Student: The target is a nucleotidyltransferase domain-containing protein from Sulfuracidifex metallicus: MLMKEPQNNRESRLSIRQREFMDYVYELCSKYTVILFGSRGRGDFTEESDYDILVIGEGNVPMHQEEWIDVYFVELSSLDKKIEEFHPFVIDSFYEGFPLCDTLKIYDKIKVKVLERVKGFRKDKIGWIKESKK

The starting minibinder is: QKIFEELLRALKEALKKNKNKSPKELRQIVAKEVVEIIEKSKPSPFEIEELILYAFFIFYNYLEENPKFKGPTEENKEEAKELQDELYEKLDQ

A model of the two together, with the target as the first chain:
């Protein structure tokens, strides 16, 4: 029997999680726009940070059993309403997130809407705060 | 943060400059850019894992969005997985 060593001899719990995350997102990318947000999207994460993803499209998101992946699903048709209502996970995803794939070809267009929507606000540690205009 | 912004800028520039190259040639260019950033910045092991994740999806999306590579999506996935493998091999030294 030919035994193959793992291609990555530095396998760790993080390396395993990342591969599972990438495979899951790759499957989503066949149908959905997927944006990594939260600490990993901003780049200020720790080893133990979850993967937070916004998934945009139609239908049902494939099941995933990993509790360290937080999936937020939004139907494409509801995006404008969620932006107007200032839903944090939509606003944050387009304001500071990292687009993993843009299958629906919407990212640039929606980001412009989000950047316009947040005019007059600033983000701090607890969230978005409306600035007082003089 | 800064290292991830530098990665994004460097890869987008490299892919733009080499848009007439084959997917295999582009993979080698992207791998070189990632290794250079890692050697320069000396990120932690978990930052290295995140750089590889970013590089994988930047490269994959470039292949998927480029009309020149209108072949089956599975070929683009295979090339992006080859990037991941190449990076782990290079970083193992």
């Amino acid at each position: 029997m030919l035994m193959k060593e793992p291609q990555n001899n530095r396998e760790s719990r993080l390396s395993i999680r990342q591969r599972e995350f990438m495979d899951y997102v790759y499957e989503l990318c066949s149908k959905y726009t997927v944006i990594l947000f939260g600490s990993r999207g901003r780049g200020d994460f720790t080893e133990e940070s979850d993967y937070d993803i916004l998934v945009i499209g139609e239908g049902n998101v494939p099941m995933h059993q990993e509790e360290w992946i937080d999936v937020y699903f939004v139907e494409l048709s509801s995006l404008d309403k969620k932006i107007e209502e200032f839903h944090p996970f939509v606003i944050d995803s387009f304001y500071e997130g990292f687009p993993l794939c843009d299958t629906l070809k919407i990212y640039d267009k929606i980001k412009v809407k989000v950047l316009e929507r947040v005019k007059g606000f600033r983000k701090d540690k607890i969230g978005w705060i409306k600035e007082s205009k003089k | 943060q800064k290292i991830f912004e530098e990665l994004l800028r460097a890869l987008k520039e490299a892919l733009k400059k080499n848009k007439n190259k084959s997917p295999k040639e582009l993979r080698q260019i992207v791998a070189k850019e990632v290794v250079e950033i890692i050697e320069k910045s000396k990120p932690s092991p978990f930052e290295i894992e995140e750089l590889i994740l970013y590089a994988f999806f930047i490269f994959y999306n470039y292949l998927e969005e480029n009309p020149k590579f209108k072949g089956p999506t599975e070929e683009n996935k295979e090339e992006a997985k080859e990037l991941q493998d190449e990076l782990y091999e290079k970083l193992d030294q």

How does it sit?

Tutor: The structures here are models, so every effect on binding is a prediction too. The binder's third helix lays Leu53, Phe56, Phe57 and Tyr60 along a target helix bearing Phe21, Met22, Val25 and Tyr26. Binder Glu50 forms a salt bridge with target Arg40, binder Phe4 and Phe46 touch the target loop around Phe45, and the binder's fourth helix adds peripheral contacts.

Student: What about swapping phenylalanine 4 to alanine and glutamate 49 to alanine?

Tutor: The variant ranks about the same, so neither swap is kept. Binder position 4 lets go of target Gly43 and Phe45, while Ala49 loses target Ser15 but keeps its backbone hydrogen bond to target Gln18. Either the lost contacts matter little here or the swaps offset each other.

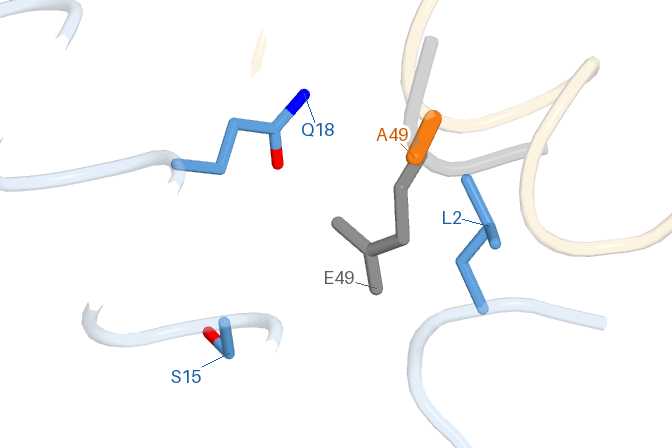
Glutamate 49 to alanine near target Ser15 and Gln18, with the old side chain gray, the new one orange and target residues blue. In every panel, a dashed line is a polar contact in that particular model; the text counts only contacts that most of the models share.

Student: Glutamine 1 to tyrosine, with leucine 53 to glutamine?

Tutor: That ranks far worse, and the model cannot place it reliably. Binder Gln1 only grazed the target, whereas Leu53 nestled against target Gln18, Phe21 and Met22. I suspect the polar amide in that greasy patch, though the swaps aren't separated.

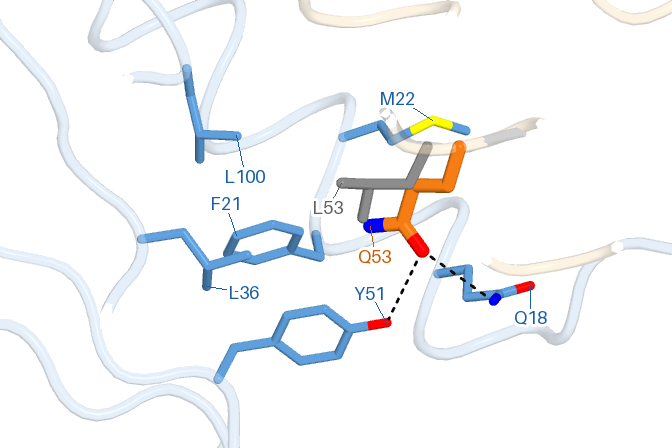
Leucine 53 to glutamine, with target Gln18, Phe21 and Met22.

Student: Glutamate 50 to leucine, plus leucine 53 to lysine?

Tutor: Binding is predicted to be weaker, again with an uncertain pose. The binder gives up its acidic partner for target Arg40 and puts a charge where leucine packed. Either could hurt.

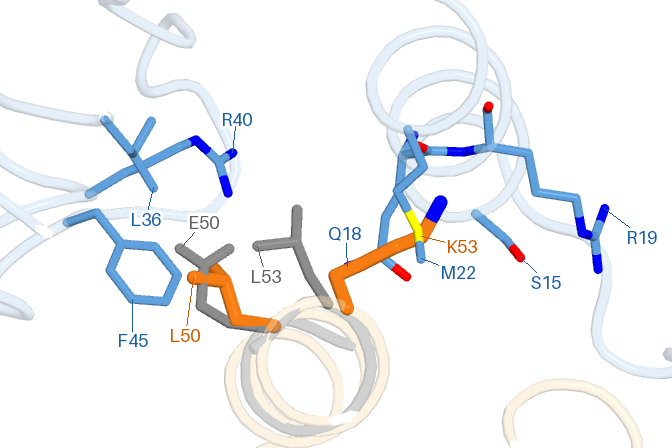
Glutamate 50 to leucine and leucine 53 to lysine, overlaid on the earlier pose near target Met22 and Arg40.

Student: And glutamate 50 to phenylalanine alone?

Tutor: It ranks worse, with no dependable pose. A ring cannot pair with target Arg40 as the carboxylate did, which plausibly explains the loss.

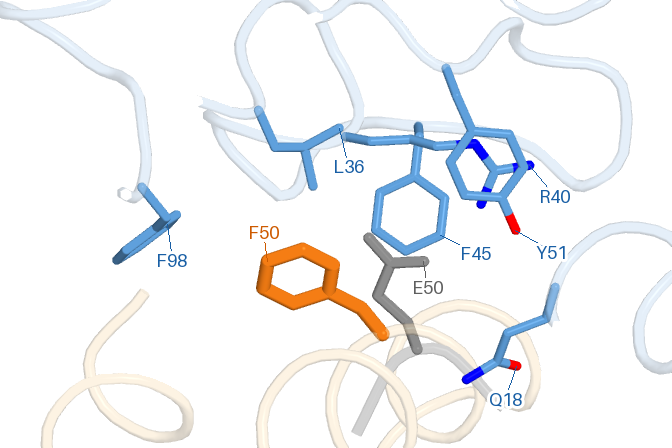
Glutamate 50 to phenylalanine, with target Arg40 and Phe45.

Student: Phenylalanine 46 to leucine, together with glutamate 49 to lysine?

Tutor: This variant is predicted to bind far more tightly and becomes the working design. Binder Leu46 covers target Phe45, Thr46 and Glu47 as the ring did, and Lys49 trades packing on target Ser15 for a hydrogen bond to the target's Arg13 backbone. Binder Phe4, Leu8 and Glu50 also gain target Phe98, Pro99 and Gln18, respectively. The whole helix may seat better, but the credit belongs to the pair.

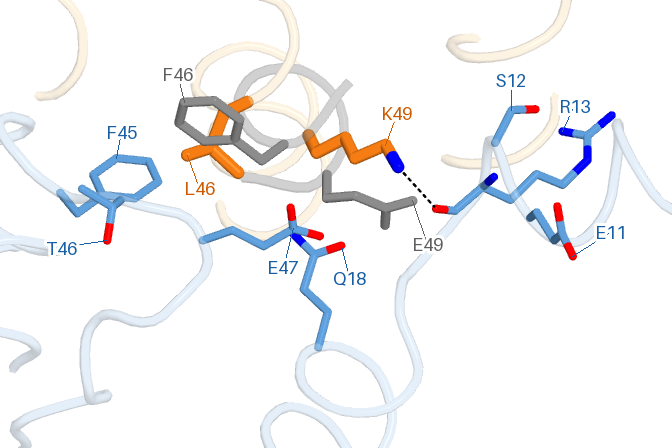
Phenylalanine 46 to leucine and glutamate 49 to lysine, with target Arg13, Phe45, Thr46 and Glu47.

Student: Lysine 81 to arginine?

Tutor: It ranks far worse. In the working design, Lys81 has no lasting contact. Arginine forms a salt bridge with target Asp23, but binder Glu50 loses its bond to target Gln18 and its packing on Tyr51. Perhaps the gain at the rim disturbs the center.

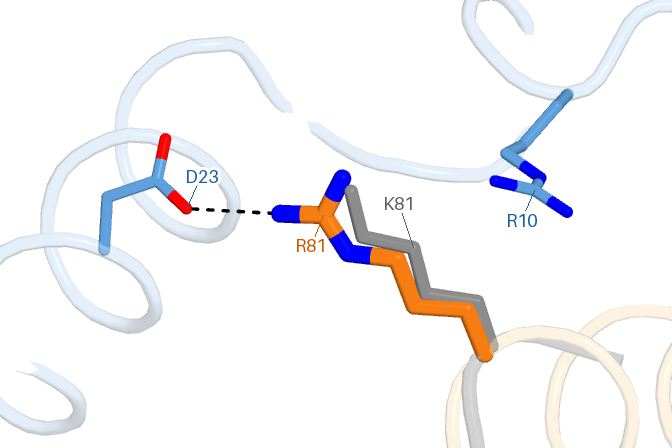
Lysine 81 to arginine, with target Arg10 and Asp23.

Student: Aspartate 85 to tryptophan?

Tutor: Weaker binding is predicted. The aspartate just brushed target Arg13. Tryptophan leans on target Arg10, while binder Phe4 loses target Phe98. An acid may suit these arginines better.

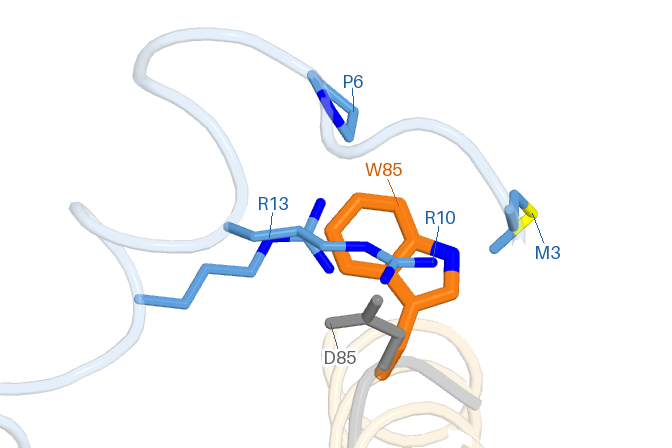
Aspartate 85 to tryptophan, with target Arg10 and Arg13.

Student: Phenylalanine 4 to tyrosine only adds a hydroxyl. What happens?

Tutor: The variant ranks worse. The ring still touches target Gly43 and Phe98 but exchanges Phe45 for Arg42. The hydroxyl gains no hydrogen bond, so it may be an awkward fit.

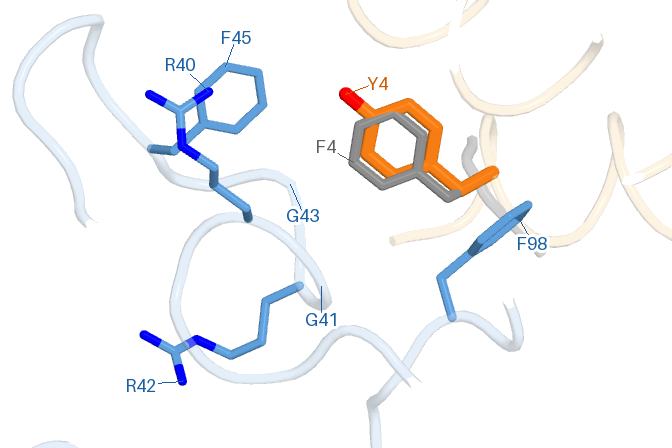
Phenylalanine 4 to tyrosine, with target Arg42, Gly43, Phe45 and Phe98.

Student: Leucine 53 to alanine?

Tutor: It is predicted to bind far more weakly. The binder shifts, and Ala53 meets target Pro88 instead of Gln18, Phe21 and Met22. A methyl group seems too small to anchor the helix.

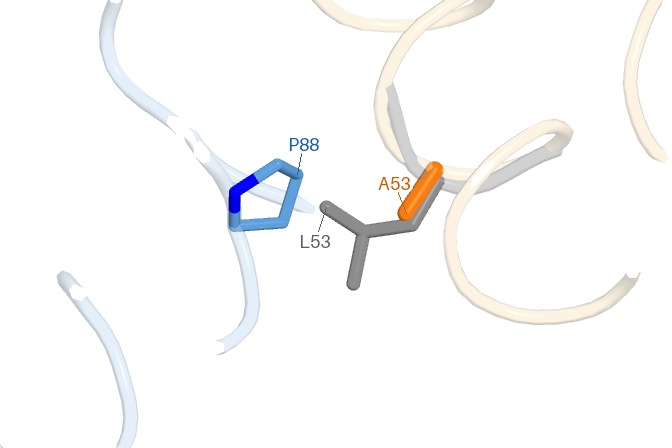
Leucine 53 to alanine near target Pro88, with the old binder overlaid on the new pose.

Student: Leucine 53 to threonine?

Tutor: That also ranks far worse. Threonine touches target Met22 and hydrogen-bonds to Gln18, but loses Phe21, and binder Glu50 drops its own bond to that glutamine. A short polar side chain apparently cannot replace leucine's packing.

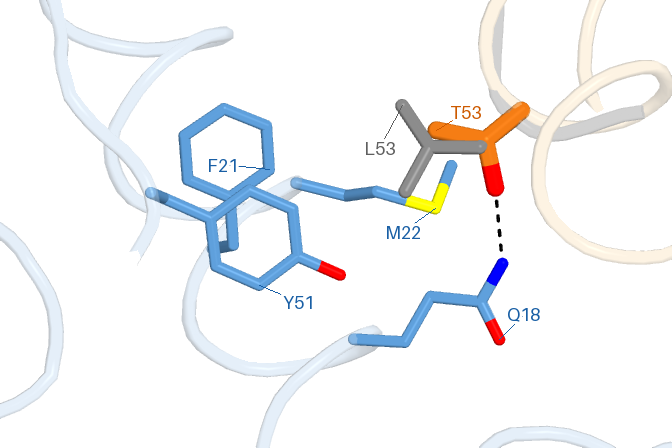
Leucine 53 to threonine, with target Gln18, Phe21 and Met22.

Student: Glutamine 84 to tryptophan?

Tutor: This one ranks worse. Tryptophan keeps the contact with target Met22 and adds Leu14, yet binder Phe4 comes off target Phe98. The contacts leave the cause unclear.

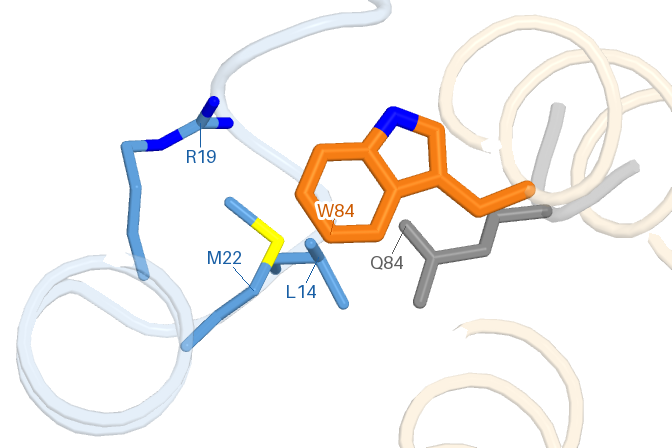
Glutamine 84 to tryptophan, with target Leu14 and Met22.

Student: Leucine 53 to glutamine, paired with glutamine 84 to methionine?

Tutor: Predicted binding is far weaker. The binder adopts another pose, with both positions leaving target Met22: Gln53 lands on target Pro88 and Met84 on target Ile126. That fits the other losses of Leu53, though methionine may contribute.

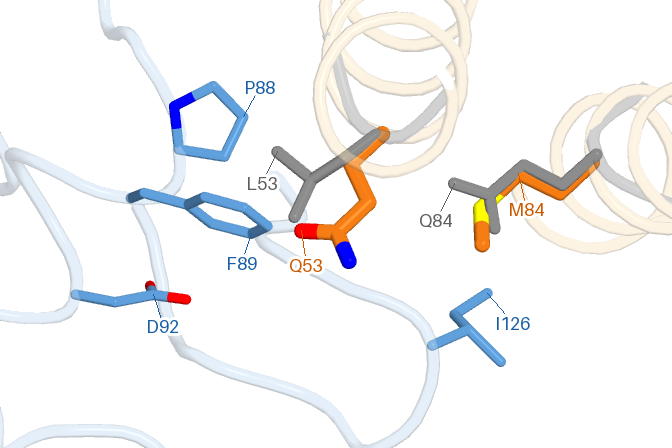
Leucine 53 to glutamine and glutamine 84 to methionine near target Pro88 and Ile126, with the old binder overlaid on the new pose.

Student: Lysine 49 to alanine, with tyrosine 60 to methionine?

Tutor: Together they rank worse. Binder Met60 still touches target Tyr26, but Ala49 cannot reach the target's Arg13 backbone. The pose slides, gaining salt bridges to target Asp23 and Arg19 while the binder's first helix leaves target Phe98 and Pro99. Either swap could be responsible.

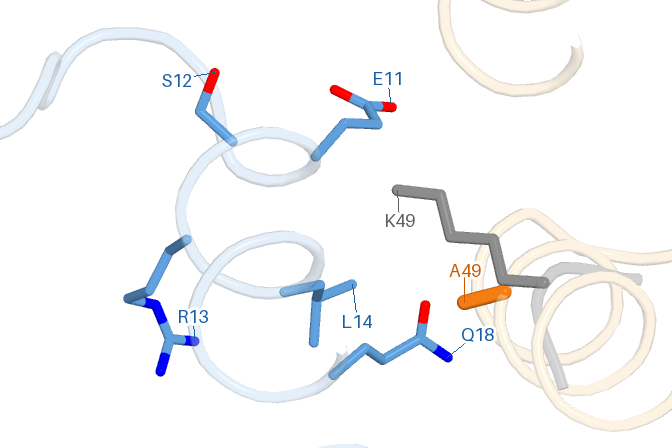
Lysine 49 to alanine, with target Arg13 and Gln18.

Student: Leucine 8 to alanine and glutamate 50 to glutamine?

Tutor: The prediction is weaker binding. Binder Ala8 loses target Pro99, and Phe4 loses its packing too. Gln50 bonds to the target's Arg40 backbone, but the salt bridge and the bonds to target Gln18 and Tyr51 disappear. Both lost bulk and lost charge could matter.

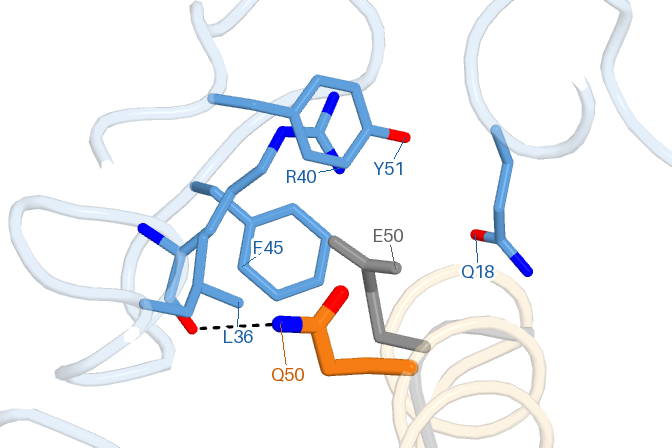
Glutamate 50 to glutamine, with target Gln18, Arg40 and Tyr51.

Student: Asparagine 61 to glutamate?

Tutor: It ranks better and becomes the working design. Still against target Cys101, the side chain moves its hydrogen bond from the target's Leu100 backbone to that of Asp102. Binder Phe57 gains target Tyr26 and Cys29, so the longer reach may let the helix settle.

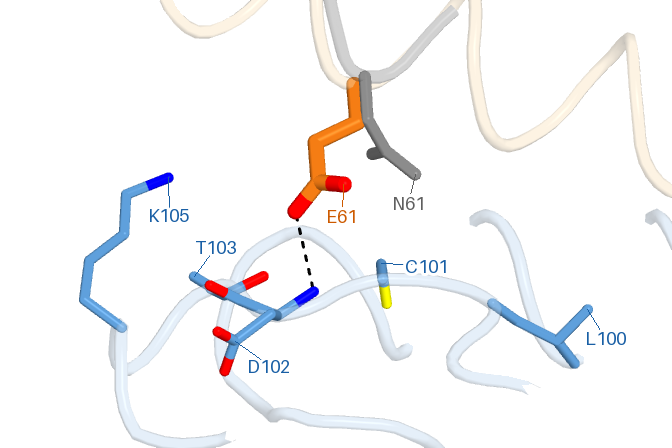
Asparagine 61 to glutamate, with target Leu100, Cys101 and Asp102.

Student: Tyrosine 88 to phenylalanine?

Tutor: Tighter binding is predicted, and this swap is carried forward too. The ring keeps target Arg13 and adds Leu14, which binder Leu53 now also touches. Shedding the hydroxyl probably lets these nonpolar groups gather.

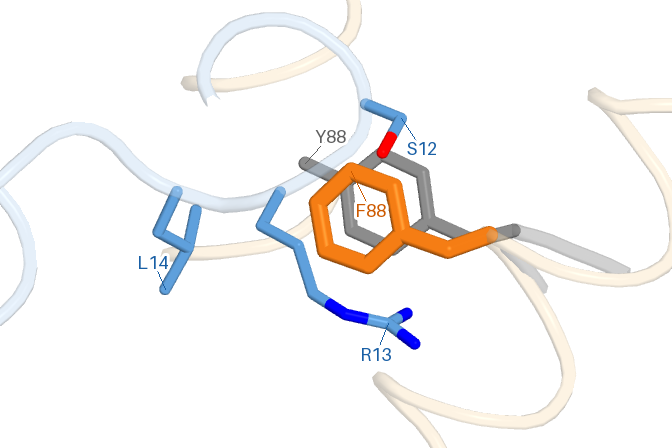
Tyrosine 88 to phenylalanine, with target Arg13 and Leu14.

Student: Tyrosine 60 to leucine?

Tutor: The ranking is about level, so the tyrosine stays. Leucine also rests on target Tyr26. Binder Asp85 gains a salt bridge with target Arg10 while Leu53 loses some packing, and these may cancel.

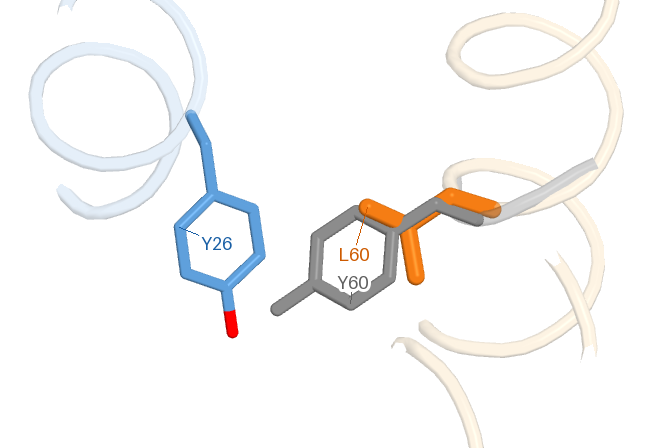
Tyrosine 60 to leucine, with target Tyr26.

Student: Which design comes out best?

Tutor: The one carrying Leu46, Lys49, Glu61 and Phe88, which ranks far better than the start and has a confidently modeled interface: QKIFEELLRALKEALKKNKNKSPKELRQIVAKEVVEIIEKSKPSPLEIKELILYAFFIFYEYLEENPKFKGPTEENKEEAKELQDELFEKLDQ

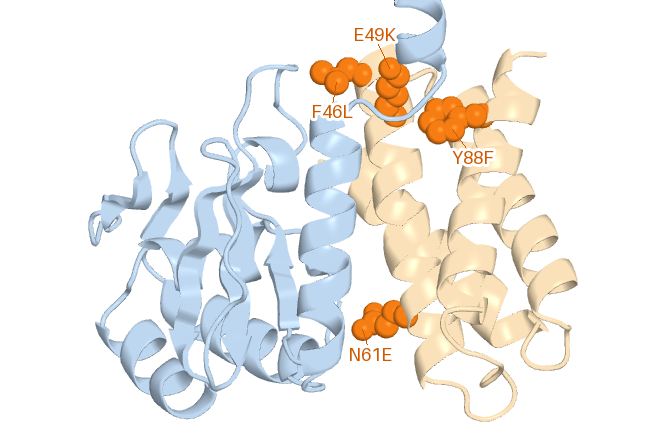
The final complex, with the target pale blue, the binder pale orange and the changed side chains as orange spheres.

Student: So what does this target want from a binder?

Tutor: The predictions favor leucine at binder position 53, against target Phe21 and Met22, and glutamate at 50, pairing with target Arg40. Binder Tyr54 and Phe57 pack extensively alongside, though neither was varied. Around that center, they favor Leu46 with Lys49, a glutamate at 61 reaching the target's backbone, and phenylalanine over tyrosine at 4 and 88. Position 60 tolerates leucine.

They disfavor small or polar residues at 53, losing the charge at 50, tryptophan at 84 or 85, and arginine at 81. A new contact at the rim is no bargain if the central ones loosen.